# Side-chain swaps in a minibinder against a Rhodobacterales regulatory protein

The target is a regulatory protein from Rhodobacterales, or possibly one domain of it. Its site is built from helices, loops and a short stretch of strand, and mixes hydrophobic side chains with charged ones.

Target sequence: MRLSFVAAALCLLPAFSWAEVRLIMAEERGCIYCARWNAEIADIYPKTPEGRTAPLLRYDIQRDVAPIELASRVVFTPTFVLVKDGMEIDRLEGYPGEDFFWGILGMMLNRADIPLKAEDDTR

The starting design is a largely helical minibinder of 94 residues: QNRFGLILFVDDEEDNERLFFYYVNKADSLALLKTGGDVEEALELVEEFREELIEMIGDEEVVEEIVEAAKEKIERLASQPDFSYMFRANLYQQ

A model of the two together, with the target as the first chain:
């Protein structure tokens, strides 16, 4: 019996570990509030502690398969899905504008006990 | 006074401007969300952020500009006719 080959194959499959945190942005073409987020937030996002902690992953709800199994369907664009270990743990439906986005995202991360990465990560 | 002389953030002036507004928007939104939209309490909370911001940024002149800009933004938001309704709509979605 050669069960060892099957077991070895399963062990060789990369366990895609979401040991890290991600922010999924569900977007679509023609989305006015997606365009506002892109204009107001997108360029700075990866340079902030939040963006380093939860790197952005975009998908288009009309053209792409969602990157993970979502807790519910996306009914607003943009929708931001906070992911930890490959699982949706929170979401923000809609873009509240630049006046509120950072505070809301910060509270989402805090509720999830996700500490922010330091700005200077030289390691 | 050159606000973009906030080089203590990074070496890139464009990135410094963007980081400045990041801190402003973070301060105003956290203050409003934590106080349930009470403007007077939010303004006081932004003032309390001052010491934490000084510890993070290390430049009191930069922090003064951030705090004053955050207060001005809170006051501008509060002056909008539908502020209470719009704020509650955003809060309840959380």
């Amino acid at each position: 019996m050669r069960l060892s080959f099957v077991a070895a194959a399963l062990c060789l499959l990369p366990a895609f570990s979401w040991a890290e945190v991600r922010l999924i942005m569900a977007e679509e073409r023609g989305c006015i509030y997606c365009a506002r987020w892109n204009a107001e937030i997108a360029d700075i996002y990866p340079k902030t502690p939040e963006g380093r902690t939860a790197p952005l992953l975009r998908y288009d709800i009309q053209r792409d398969v969602a990157p993970i199994e979502l807790a519910s369907r996306v009914v607003f664009t943009p929708t931001f899905v906070l992911v930890k270990d490959g699982m949706e743990i929170d979401r923000l439906e809609g873009y509240p504008g630049e006046d509120f986005f950072w505070g809301i995202l910060g509270m989402m991360l805090n509720r999830a006990d996700i500490p922010l990465k330091a700005e200077d990560d030289t390691r | 006074q050159n606000r973009f002389g906030l080089i203590l953030f990074v070496d890139d002036e464009e990135d410094n401007e963007r980081l400045f507004f990041y801190y402003v928007n973070k301060a105003d939104s956290l203050a409003l969300l934590k106080t349930g939209g009470d403007v007077e309490e939010a303004l006081e909370l932004v003032e309390e952020f001052r010491e934490e911001l000084i510890e993070m940024i290390g430049d009191e002149e930069v922090v003064e500009e951030i705090v004053e800009a955050a207060k001005e933004k809170i006051e501008r938001l509060a002056s909008q006719p539908d502020f209470s309704y719009m704020f509650r709509a955003n809060l309840y979605q959380q």

All structures and effects described here come from computation, and none has been measured in the laboratory. Each trial makes one or more swaps in the binder and is compared with the reference, the best design up to that point.

Trial 1. S29G and K73R are made in the starting design. Ser29, in binder helix 1, lies against target Phe100 and hydrogen-bonds to the Gly103 backbone, while Lys73, in binder helix 3, forms a salt bridge with target Asp99. The pair is strongly disfavored by the calculation, and no reliable complex is predicted. Glycine removes a hydroxyl and tends to loosen helices, which may contribute, but the two swaps are not separated.

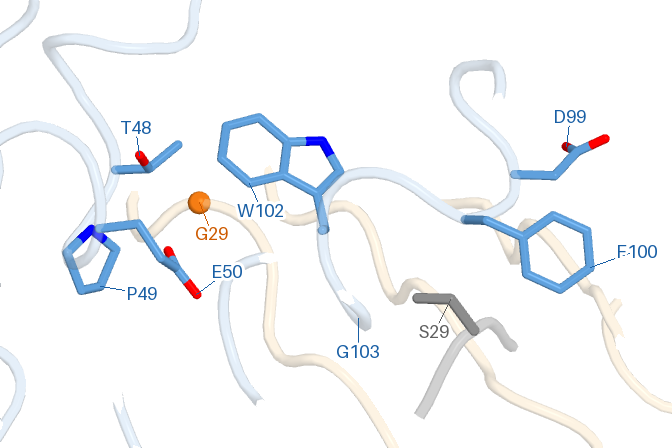
S29G near target Phe100, Trp102 and Gly103, with the old side chain in gray, the new residue in orange and target residues in blue. These views use one predicted model apiece and draw its polar contacts as dashes; the text counts only contacts that most of the models share.

Trial 2. M56E replaces a methionine in binder helix 2 that has no consistent contact with the target. The calculation favors the swap, and it is carried forward. Glu56 only grazes target Pro49, and binder Asp28 no longer sits near the like-charged target Asp99. A polar side chain may suit position 56, although these small changes do not clearly explain the gain.

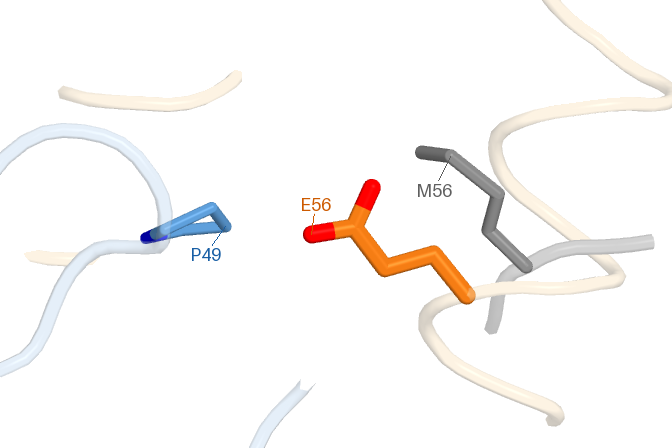
M56E beside target Pro49.

Trial 3. R18N and S29I both alter binder helix 1. Arg18 forms a salt bridge with target Asp43, rests on Ile44 and hydrogen-bonds to the Ala39 backbone; binder Ser29 meets target Phe100 and Gly103. This variant is heavily disfavored and cannot be placed with confidence. Isoleucine adds bulk and cannot make the serine's hydrogen bond, a plausible cause that is confounded with R18N.

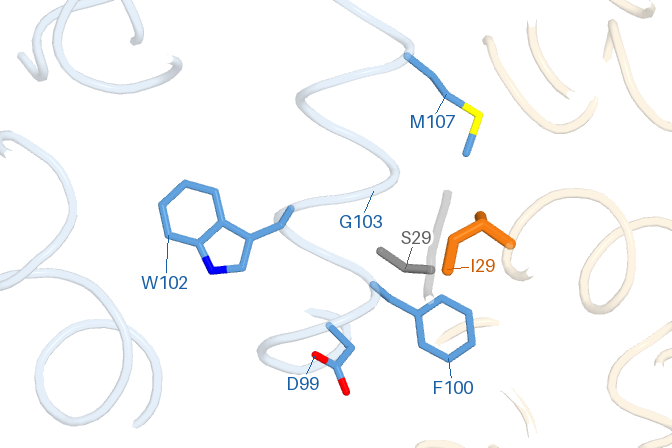
S29I with target Phe100, Gly103 and Met107.

Trial 4. R18Y alone replaces the binder arginine that reaches target Ala39, Asp43 and Ile44. The calculation disfavors it by a wide margin. No dependable binding geometry emerges. Tyrosine cannot form the salt bridge, but there are no modelled contacts to show whether that matters, and the loss remains unexplained.

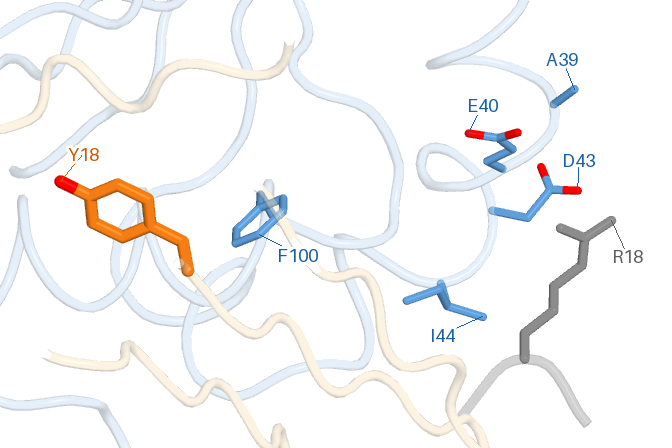
R18Y, overlaid on the reference pose, with target Ala39, Asp43 and Ile44.

Trial 5. Q93I changes a glutamine in binder helix 4 that touches target Leu92 and hydrogen-bonds to the Glu93 backbone. The calculation is indifferent, so the reference stays. Ile93 loses the hydrogen bond and only brushes target Leu92, suggesting that this link to the target's strand contributes little.

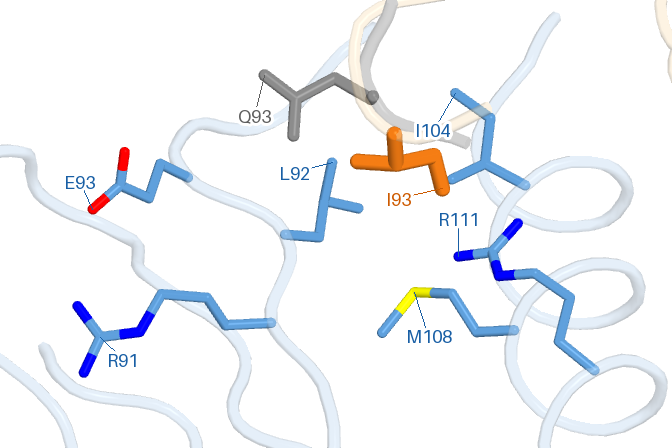
Q93I with target Arg91, Leu92 and Glu93.

Trial 6. E56N exchanges the binder glutamate that lightly touches target Pro49. The swap is neither favored nor disfavored and is not kept. Asn56 makes no lasting contact; elsewhere, binder Ile7 meets target Pro49, and binder Leu77 and Asp28 come close to target Asp99. The gain in trial 2 therefore seems to require neither a negative charge at position 56 nor separation of the two aspartates.

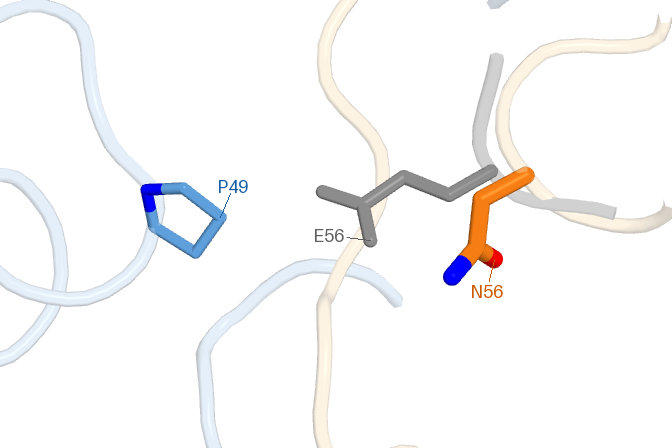
E56N beside target Pro49.

Trial 7. Y22L replaces a tyrosine in binder helix 1 that sits against target Thr48, Pro49, Glu50 and Trp102 and hydrogen-bonds to Glu50. Leucine is strongly disfavored by the calculation, which finds no convincing complex. The smaller aliphatic side chain probably cannot cover the surface that the ring does, and it offers no hydroxyl to the glutamate.

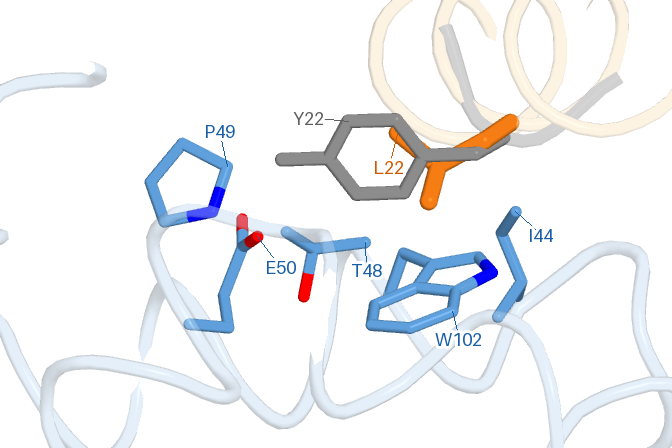
Y22L with target Thr48, Pro49, Glu50 and Trp102.

Trial 8. Y22W and L30Y enlarge two side chains of binder helix 1: Tyr22, bonded to target Glu50, and Leu30, which lies on target Gly103 and Met107. Together they are sharply disfavored, and the binder's placement becomes uncertain. Either larger ring could crowd a closely fitting helix face.

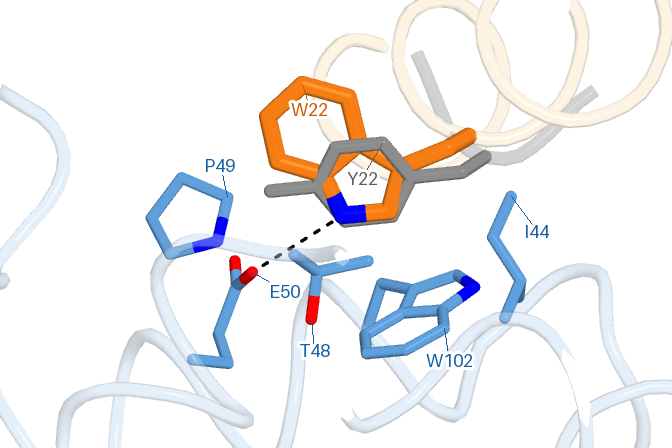
Y22W with target Pro49, Glu50 and Trp102.

Trial 9. S29A is paired with L33T. Binder Ser29 bonds to the backbone of target Gly103, and binder Leu33, one turn along the helix, covers target Gly103, Ile104 and Met107. The calculation strongly disfavors the pair and gives no trustworthy arrangement of the two chains. Losing the serine hydroxyl, shrinking the hydrophobic contact, or both could be responsible.

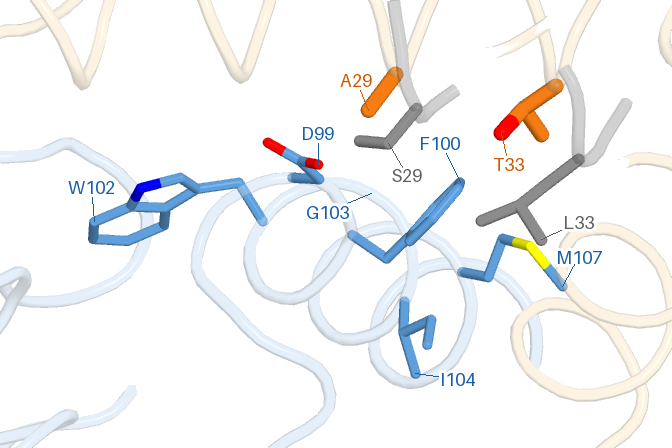
S29A and L33T with target Phe100, Gly103, Ile104 and Met107.

Trial 10. Y22F and Q93R change two hydrogen-bonding binder residues, Tyr22 at target Glu50 and Gln93 at the backbone of target Glu93. The variant is greatly disfavored, with no reliable complex. Because position 93 tolerates isoleucine, suspicion falls on the missing tyrosine hydroxyl, though harm from the new arginine cannot be excluded.

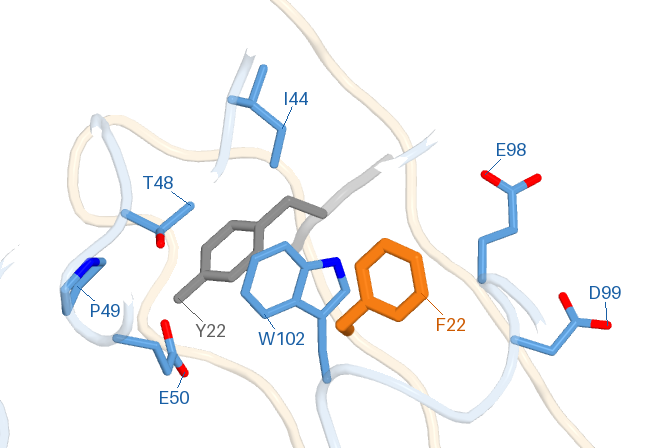
Y22F, overlaid on the reference pose, with target Pro49, Glu50 and Trp102.

Trial 11. N25H, L33W and Q93K are made together. In binder helix 1, Asn25 touches target Glu98 and Leu33 covers target Gly103, Ile104 and Met107; binder Gln93 meets target Leu92 and Glu93. The combination is heavily disfavored by the calculation. His25 gains hydrogen bonds to target Glu98 and Asp99, but Trp33 keeps only Met107, Lys93 has no stable partner, and binder Leu32 leaves target Phe100. The lost hydrophobic packing probably outweighs the new polar contacts.

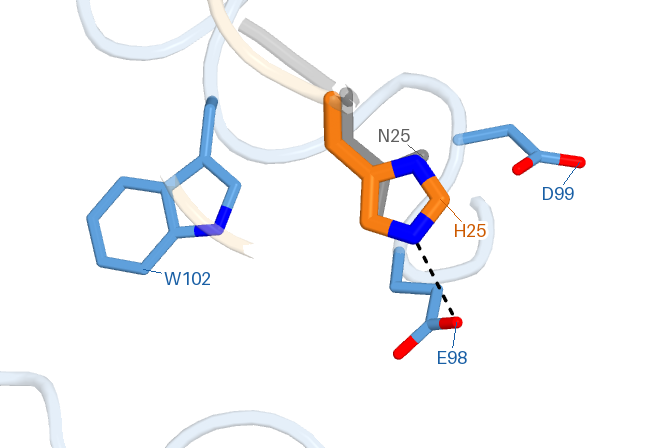
N25H with target Glu98, Asp99 and Trp102.

Trial 12. S29T adds a methyl group to the binder serine that contacts target Phe100 and the Gly103 backbone. The calculation disfavors it strongly, and the binder has no well-defined position. Threonine retains a hydroxyl, so size or branching is the likely problem: a close approach to a target glycine would leave little spare room.

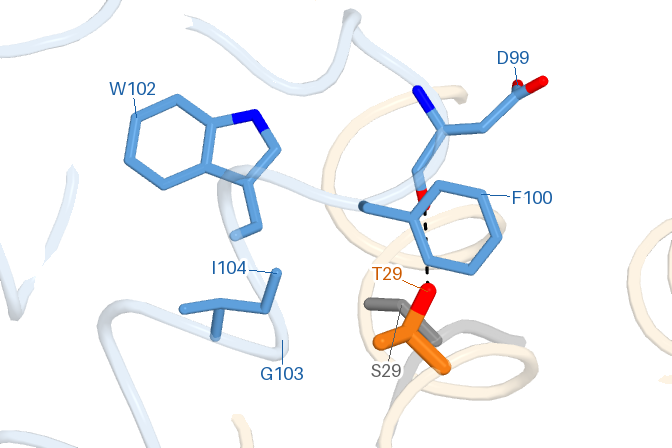
S29T with target Phe100, Trp102 and Gly103.

Trial 13. V10Y, F21Q and F87I alter a binder loop, helix 1 and helix 4, respectively. Val10 and Phe21 have no persistent target contact, while Phe87 rests on target Phe100. The set is favored by the calculation and becomes the reference. Tyr10 reaches target Lys47, Gln21 skims target Glu98, and Ile87 stays on target Phe100, while binder Gln93 loses its hydrogen bond. The added loop contact may help, but no single swap can be credited.

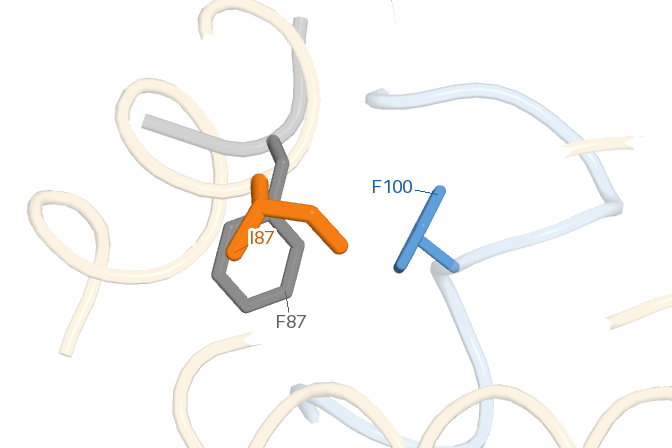
F87I against target Phe100.

Trial 14. Q94N shortens the binder's C-terminal residue, which hydrogen-bonds to target Arg111. The result is essentially level with the reference, and Gln94 is retained. Asn94 lies against target Ile104 and keeps a link to Arg111 through a backbone hydrogen bond, so one set of contacts appears to stand in for the other.

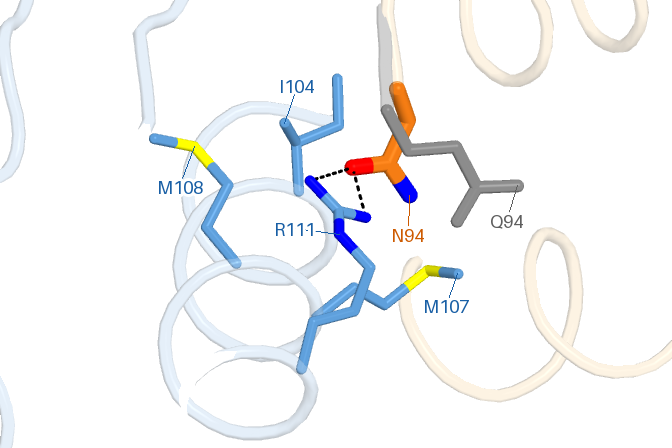
Q94N with target Ile104, Met107 and Arg111.

Trial 15. R18G and D28M both fall in binder helix 1. Arg18 engages target Ala39, Asp43 and Ile44, and binder Asp28 has marginal contact with target Asp99. The calculation favors the pair, and both swaps are carried forward. Gly18 scarcely reaches target Ile44, whereas Met28 settles against target Asp99. Binder Leu77 gains contact with target Phe100, and binder Lys73 loses its packing on target Asp99 but keeps the salt bridge. A neutral side chain beside that acidic residue may offset the lost arginine contacts, though the swaps are not tested separately.

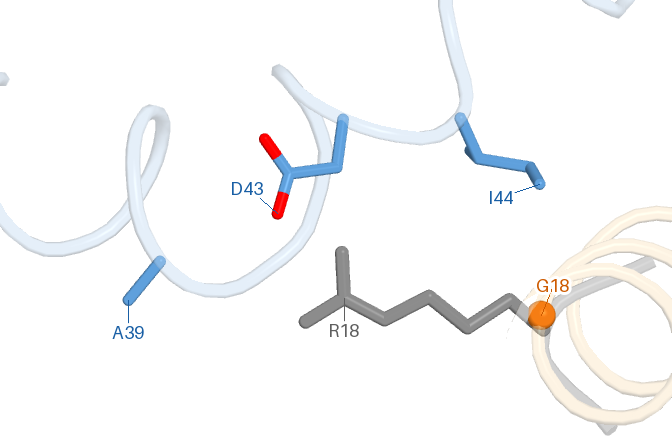
R18G with target Ala39, Asp43 and Ile44.

Trial 16. Y22I, S29Y and Q93W replace the binder tyrosine bonded to target Glu50, the serine bonded to target Gly103 and the glutamine touching target Leu92. The trio is strongly disfavored, and the binder shifts on the target. Ile22 meets target Ile44 and Trp102, Tyr29 covers target Phe100, Gly103 and Ile104, and Trp93 reaches target Leu92, Ile104, Met107 and Met108. Other contacts form too, but both original hydrogen bonds vanish, binder Leu30 leaves target Gly103, and binder Leu32 and Leu33 leave target Phe100. The new contacts apparently cannot make up for an unseated helix 1.

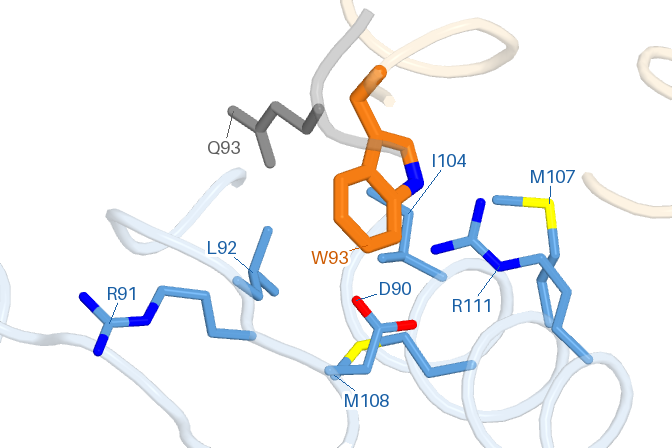
Q93W with target Leu92, Ile104, Met107 and Met108.

Trial 17. G18Y, L30R and N90I change binder Gly18, which grazes target Ile44; binder Leu30, on target Gly103; and Asn90 of binder helix 4, on target Phe100 and Ile104. The calculation shows no clear preference, and the reference stands. Tyr18 bonds to the target's Ala39 backbone and lies on Asp43 and Ile44, Arg30 hardly reaches target Gly103, and Ile90 keeps the asparagine's partners. Binder Met28, Leu91 and Gln94 gain contacts while Gln93 loses its own, so gains and losses may cancel. The contrast with trial 4 suggests that tyrosine's effect at position 18 depends on the surrounding sequence.

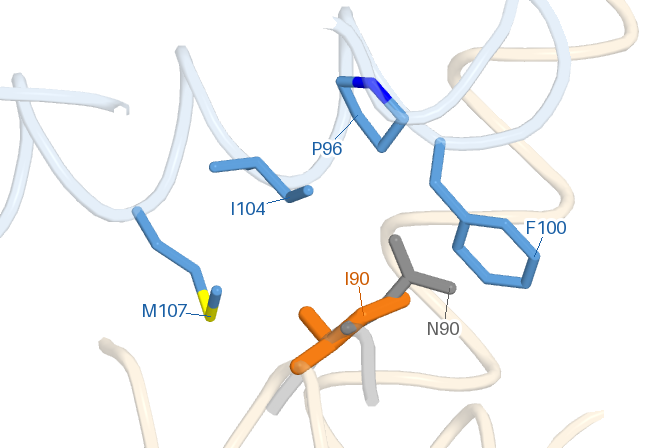
N90I with target Phe100 and Ile104.

The best design overall is that of trial 15, which carries V10Y, R18G, F21Q, D28M, M56E and F87I. The calculation strongly favors it over the start and predicts its interface with confidence.

Final sequence: QNRFGLILFYDDEEDNEGLFQYYVNKAMSLALLKTGGDVEEALELVEEFREELIEEIGDEEVVEEIVEAAKEKIERLASQPDFSYMIRANLYQQ

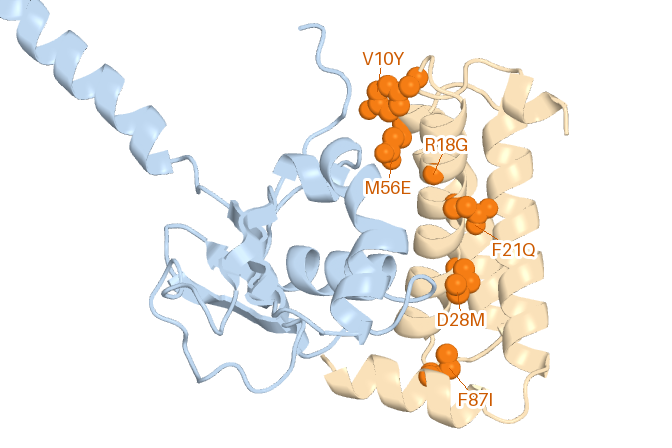
The whole final complex, with the target in pale blue, the binder in pale orange and side chains that differ from the start as orange spheres.

Against this target, the predictions favor a binder whose helix 1 fits closely, with tyrosine at position 22 and serine at 29. The tyrosine lays its ring against target Pro49 and Trp102 and hydrogen-bonds to Glu50. The serine presents a small hydroxyl side chain to the backbone of target Gly103. Binder leucines 30, 32 and 33 cover the patch formed by target Phe100, Gly103, Ile104 and Met107, and binder Leu77, Met86, Ile87 and Asn90 further enclose that phenylalanine. Salt bridges flank this core, joining binder Asp15, Lys26 and Lys73 to target Lys47, Glu50 and Asp99, respectively, although none is tested alone.

The edges allow more choice. The favored design has a polar residue at binder position 56, a neutral one at 28 and a tyrosine at 10, which now hydrogen-bonds to target Glu119. Binder positions 93 and 94 accept some change, and position 18 varies with context. The predictions argue against replacing binder Tyr22, adding even a methyl group at Ser29 or, on the evidence of combined swaps, giving up the packing of Leu33 for contacts elsewhere.